Redesigning a minibinder for an iron-sulfur cluster assembly protein

The target is an iron-sulfur cluster assembly protein from Chloroflexota.

Target sequence: MTESTPEPEIRQVLAQVRHPEIANTLVDLGMLKDVVVEGNKVGITLLVPFVGIPIQVRDYIIDSLHQALTKVDASLEVEINIAEMSQDEIAKFIKMAQEGWLG

Starting binder: SVDFLFDILDKIEKSGFNALKNILKLLILIESMVKKGKVESKDNIKKVEDIIHEIGRYIEENHLGKDEDLHLEVYHKQMKIMMLLAN

Modelled complex:
Amino acid sequence: MTESTPEPEIRQVLAQVRHPEIANTLVDLGMLKDVVVEGNKVGITLLVPFVGIPIQVRDYIIDSLHQALTKVDASLEVEINIAEMSQDEIAKFIKMAQEGWLG
Amino acid sequence: SVDFLFDILDKIEKSGFNALKNILKLLILIESMVKKGKVESKDNIKKVEDIIHEIGRYIEENHLGKDEDLHLEVYHKQMKIMMLLAN
């Protein structure tokens, strides 16, 4: 296992993670903020609309982020914080969700 | 009007009914979009009104159910409303 993973590789894999119910990436939906990479530590803020999202959806997304990072480097220390979207961020999220709603 | 909505939201949060709190935030957003003239379709407005009534009926019929299941069902209906309004 390499001692460090380049930051661009980490950001690239995070940009590929998709929403479970919307055919768009979390980045396109505006759901990832403040991605910080310091050594083997990765900090992520997951932006959610409204007063949170259902725990079933939230847990799926968190698991997807963990799996994507583990696939790159299993030694990464991952911290995911949840924060609510502003109204402008919600408007962007909904427009992007309209394009990809699966169900 | 904004202070009134925040008071209601605070009471809902203390009661632990996340689904109702999300409904209140949705109504505030809808009111704002209508006032700004951002809702272009009368058919879509009618569909949104129908979905809001469905949410109300669902909550009345299932208020004794698990909060997580109620949250998920309300969330899906909220997403439909928001997508209708985003046009």

None of these binders has been made or tested, so every structure and binding effect is a prediction.

Round 1. We begin with K21E, which is predicted to be neutral. Lys21, in the binder's second helix, rests against the target's Val51. Glutamate reverses the charge, and the variant has no reliable modelled pose, so its contacts are unknown. The positive charge seems dispensable.

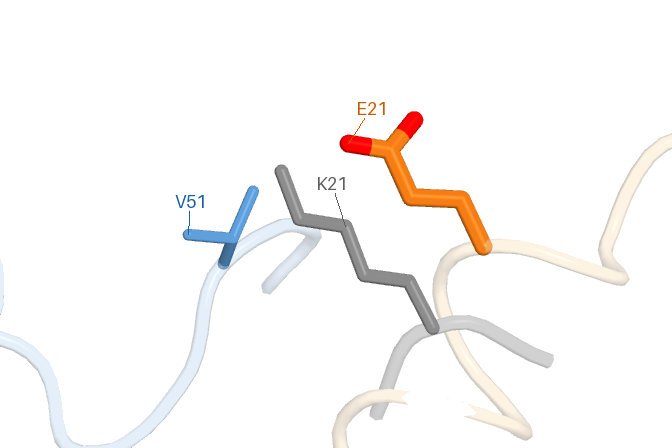
K21E beside the target's Val51, with the old side chain in gray, the new in orange and target residues in blue. Dashes in these pictures mark polar contacts in a single prediction; the text goes by what most predictions agree on, which may be fewer bonds.

Round 2. H71Q is predicted to impair binding. His71, in the binder's fourth helix, lies against the target's Ile53 and Pro54. Glutamine's placement is uncertain, but a flexible amide may cover this nonpolar loop less well than a flat ring.

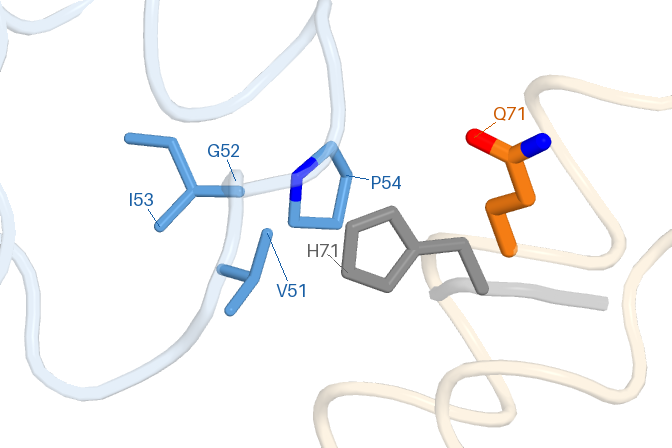
H71Q with the target's Val51, Gly52, Ile53 and Pro54.

Round 3. Together, D69S and Y75H give a poorer predicted binder. The binder's Asp69 only grazes the target's Gln56, while its Tyr75 sits against Ile53 and Pro54. Shrinking that aromatic side chain is a plausible cost, but we have no dependable pose and cannot separate the two replacements.

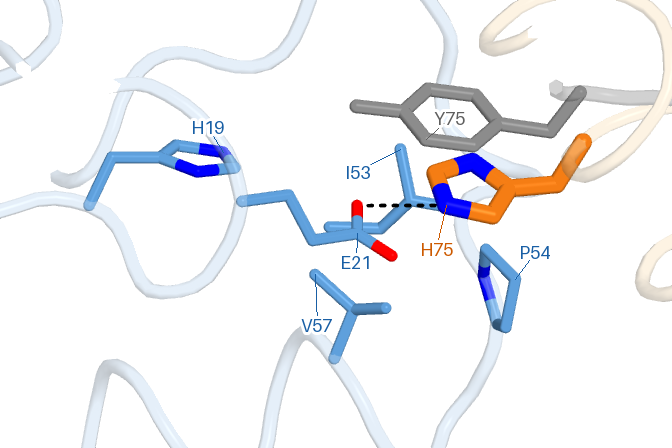
Y75H with the target's His19, Glu21, Ile53, Pro54 and Val57.

Round 4. Y75R, on its own, is computed to be unfavorable. It trades the tyrosine ring for a flexible, charged chain. The new contacts are unresolved, but the target's Ile53 and Pro54 probably prefer a broad aromatic face.

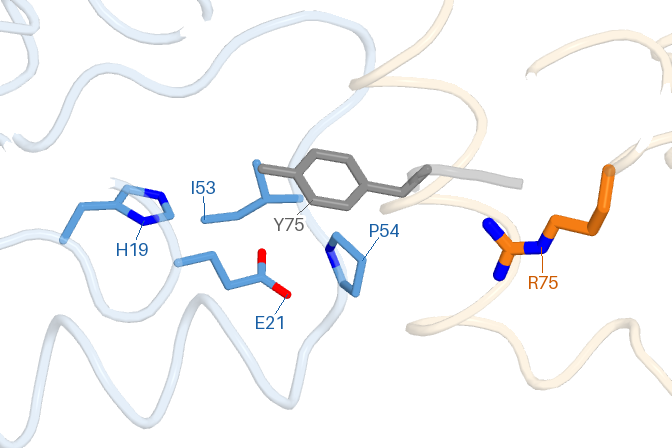
Y75R, laid onto the earlier design's pose, with the target's His19, Glu21, Ile53 and Pro54.

Round 5. Now take L72K with Y75V, a pair predicted to be deleterious. The binder's Leu72 and Tyr75 both touch the target's Pro54. Lysine adds charge there, and valine is short and ill suited to helices. Either could be responsible, and the model settles on no clear arrangement.

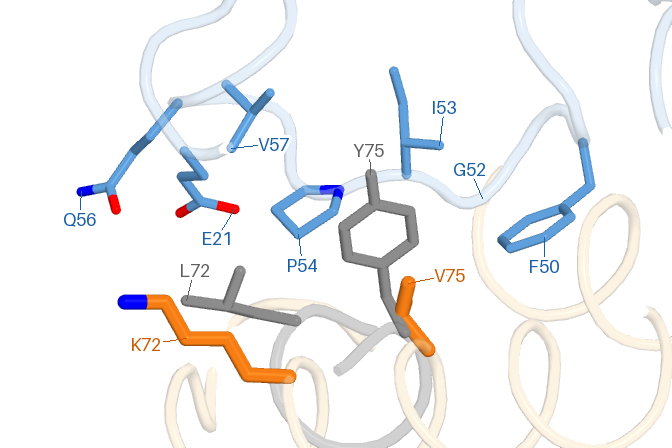
Y75V and L72K near target residues including Ile53 and Pro54.

Round 6. With K21V and K25F, we get what is expected to be a weaker binder. Both binder lysines lean on the target's Val51, and Lys25 also meets Phe50 and forms a salt bridge with Glu84. Phenylalanine cannot make that bridge, which may matter, though the pose is uncertain and neither replacement is tried alone.

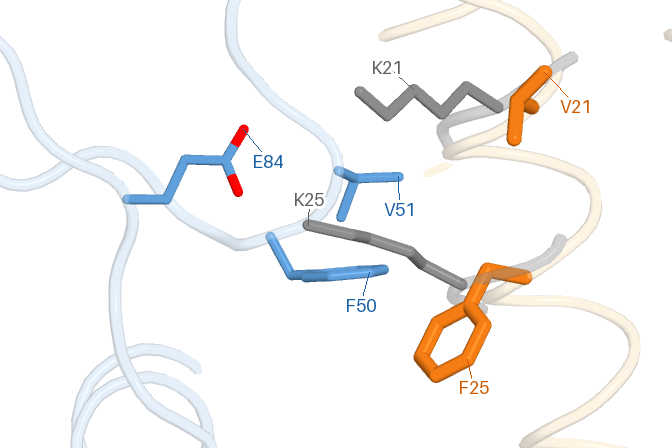
K25F and K21V with the target's Phe50, Val51 and Glu84.

Round 7. L72E leaves predicted binding about the same. A carboxylate replaces the fourth-helix leucine that touches the target's Pro54. We cannot place it reliably, but the result suggests that this position need not be hydrophobic.

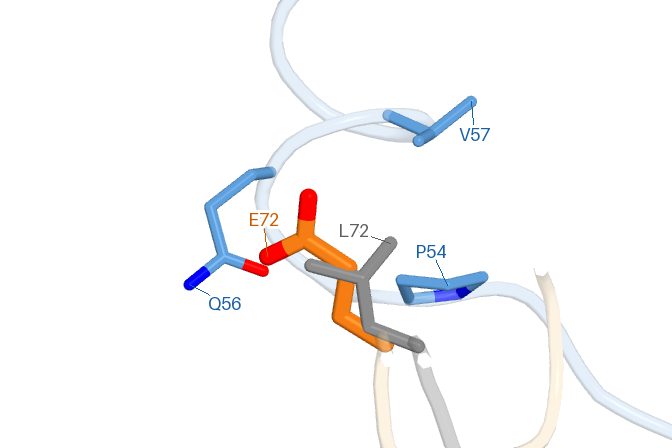
L72E with the target's Pro54, Gln56 and Val57.

Round 8. Combining H71N and Y75R is predicted to impair binding. This removes both of the binder's rings from the target's Ile53 and Pro54, and no trustworthy pose emerges. Y75R is already unfavorable alone, so we learn little about asparagine.

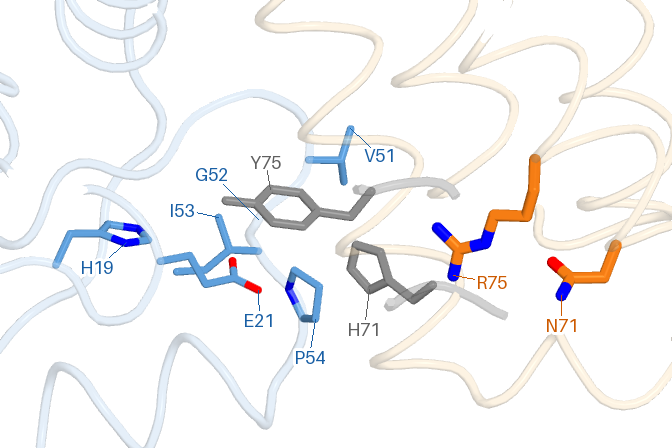
Y75R and H71N, laid onto the earlier design's pose, near target residues including Ile53 and Pro54.

Round 9. H71G with M79F is computed to be unfavorable. Glycine strips the side chain that meets the target's Ile53 and Pro54, and can loosen a helix. Further along that helix, Met79 nestles against the target's Phe93, Ile94 and Trp101, where a rigid ring might fit poorly. Without a firm pose, both explanations remain open.

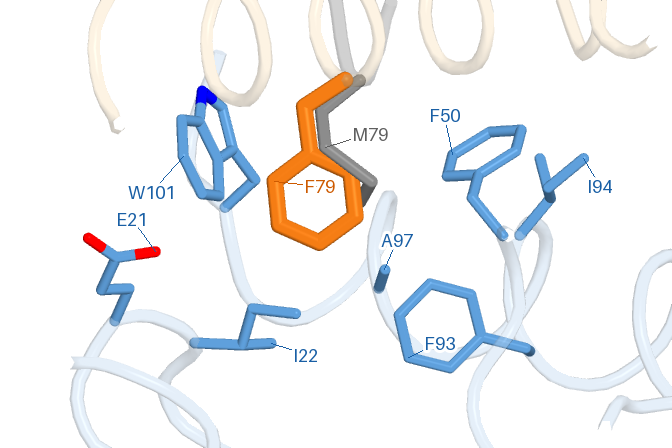
M79F near target residues including Phe93, Ile94 and Trp101.

Round 10. The replacement H76R makes a poorer predicted binder. The binder's His76 hydrogen-bonds to the target's Glu21 and lies against Trp101. Arginine could in principle pair with glutamate, but its position is unresolved. Perhaps the compact histidine is better sized to serve both partners.

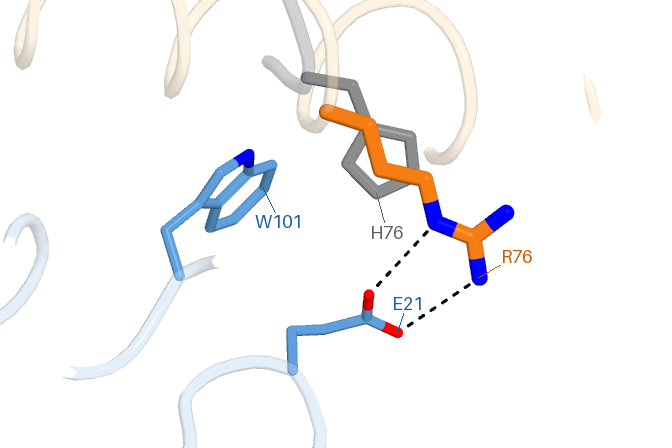
H76R with the target's Glu21 and Trp101.

Round 11. For L29F, the predicted effect is neutral. Leu29, in the binder's second helix, just brushes the target's Gln87. The larger ring has no well-defined placement, and extra bulk at this margin appears to add nothing.

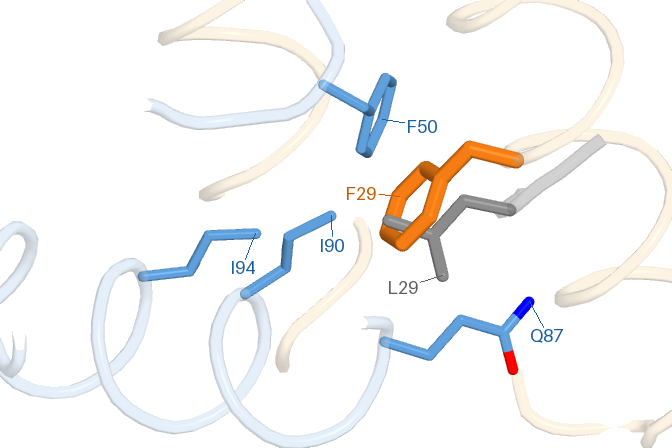
L29F with the target's Phe50, Gln87, Ile90 and Ile94.

Round 12. A86V is predicted to be neutral. Ala86, at the end of the binder's fourth helix, makes only glancing contact with the target's Ile94 and Gln98. Valine offers more nonpolar surface, but no secure pose shows it being used. The starting sequence remains the best design so far.

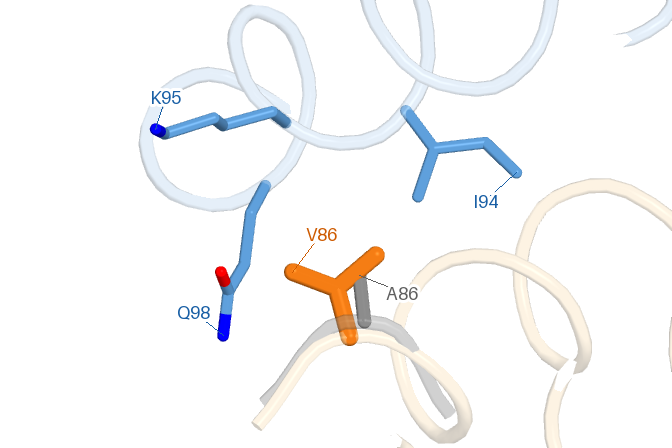
A86V with the target's Ile94, Lys95 and Gln98.

Round 13. K21E returns alongside N44D, and the pair is predicted to improve binding greatly. The binder's residue 21 loses its contact with Val51, and residue 44, in the third helix, has no steady target contact before or after. The gains lie elsewhere: the binder's Ile52 and Tyr75 now meet the target's Phe50, and its Glu60 meets Val51. Since K21E alone is neutral, N44D seems to matter, though it may need its partner. The added negative charge might favor a different seating, but local contacts do not explain the effect. We carry both replacements forward.

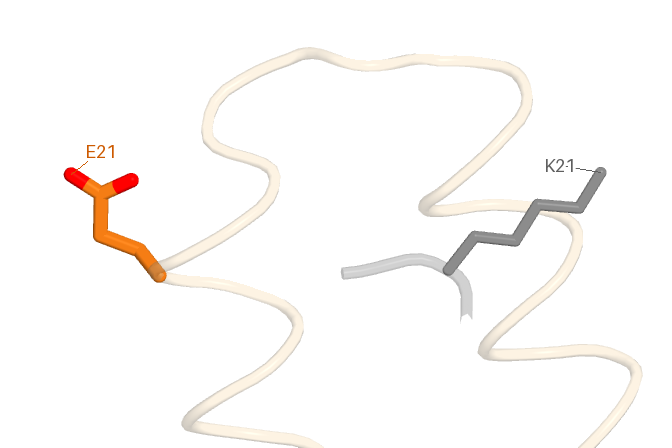
K21E, with the old binder laid onto the new pose and no target residue near enough to draw.

Round 14. On this background, E60V with M79F is predicted to be strongly deleterious. Valine keeps the contact that the binder's Glu60 makes with Val51. Met79 reaches the target's Phe50, Phe93, Ile94 and Trp101, whereas phenylalanine retains only Phe93 and Trp101. That suggests a flexible chain fits this patch better, although losing the charge at position 60 could also contribute.

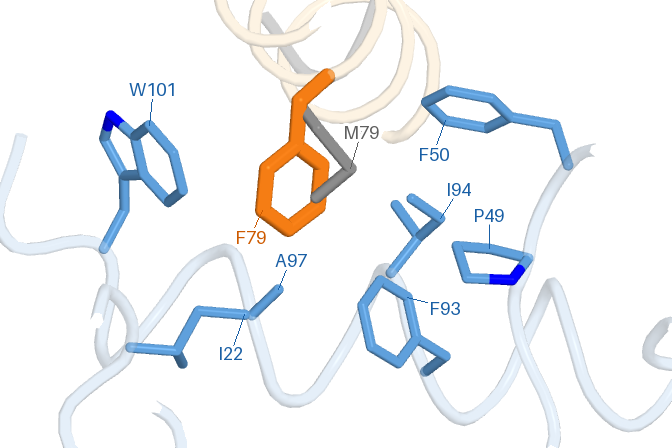
M79F near target residues including Phe50, Phe93, Ile94 and Trp101.

Round 15. G56S is predicted to be beneficial. Gly56, in the binder's third helix, skims the target's Val51, and serine lightly touches Phe50 as well. Farther away, the binder's Ala86 gains a backbone hydrogen bond with the target's Lys95. Serine may steady the helix while remaining small enough to fit. This becomes the best design so far.

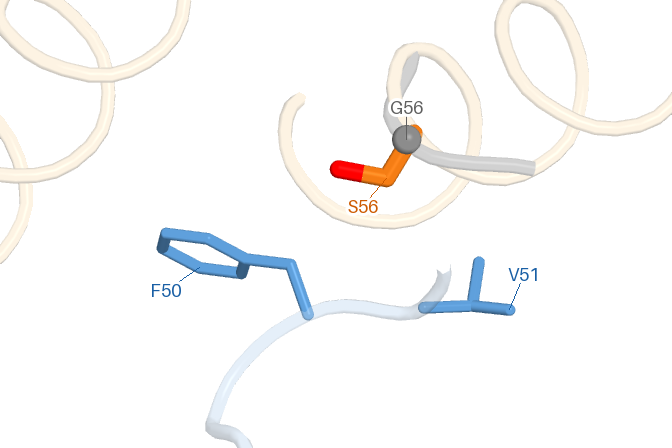
G56S with the target's Phe50 and Val51.

Round 16. E68D is computed to be neutral. Glu68, in the binder's fourth helix, rests on the target's Ile55 and makes a backbone hydrogen bond with Gln56. The shorter aspartate keeps that bond and leans on Gln56 instead of Ile55, apparently an even trade. We keep glutamate.

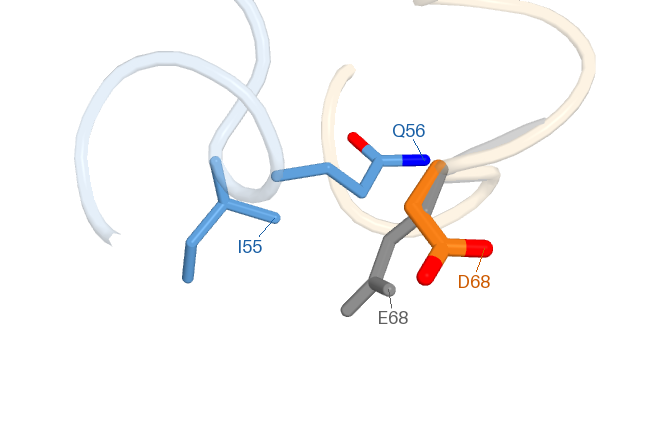
E68D with the target's Ile55 and Gln56.

The best design overall carries K21E, N44D and G56S. It has a confidently modelled interface and is expected to be a much stronger binder than the starting design.

Final binder: SVDFLFDILDKIEKSGFNALENILKLLILIESMVKKGKVESKDDIKKVEDIIHEISRYIEENHLGKDEDLHLEVYHKQMKIMMLLAN

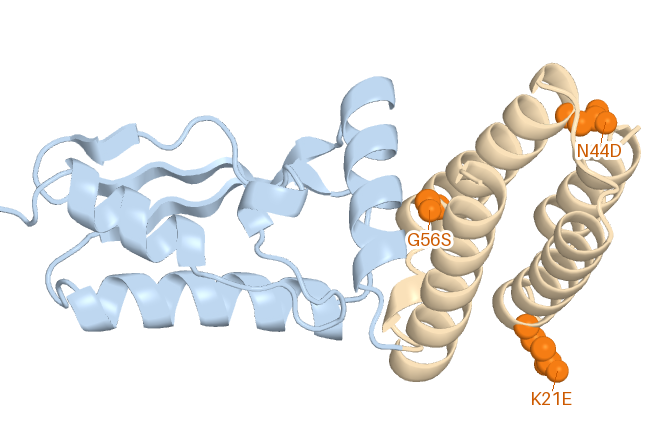
The final complex, with the target in pale blue, the binder in pale orange and the changed side chains as orange spheres.

So what does this target want? The predictions favor a fourth helix that covers two largely nonpolar surfaces. On the target's loop from Phe50 to Pro54, they favor the binder's rings, His71 and Tyr75, with His71 also hydrogen-bonding to the Gly52 backbone. Against the target's Phe50, Phe93, Ile94, Ala97 and Trp101, they favor flexible hydrophobic chains, supplied by Met79, Met82 and Met83, though only the first has been varied. Compact His76 links the target's Glu21 and Trp101, and the binder's tip hydrogen-bonds to Lys95 and Gln98.

The binder's third helix adds Ile52, His53 and Glu60 against the target's Phe50 and Val51, with a small serine preferred to glycine at 56. Away from the interface, acidic residues at binder positions 21 and 44 are favored as a pair. The predictions argue against giving up the rings at 71 and 75, placing arginine at 76, or combining phenylalanine at 79 with valine at 60, and they offer no reward for the extra bulk tried at 29 and 86.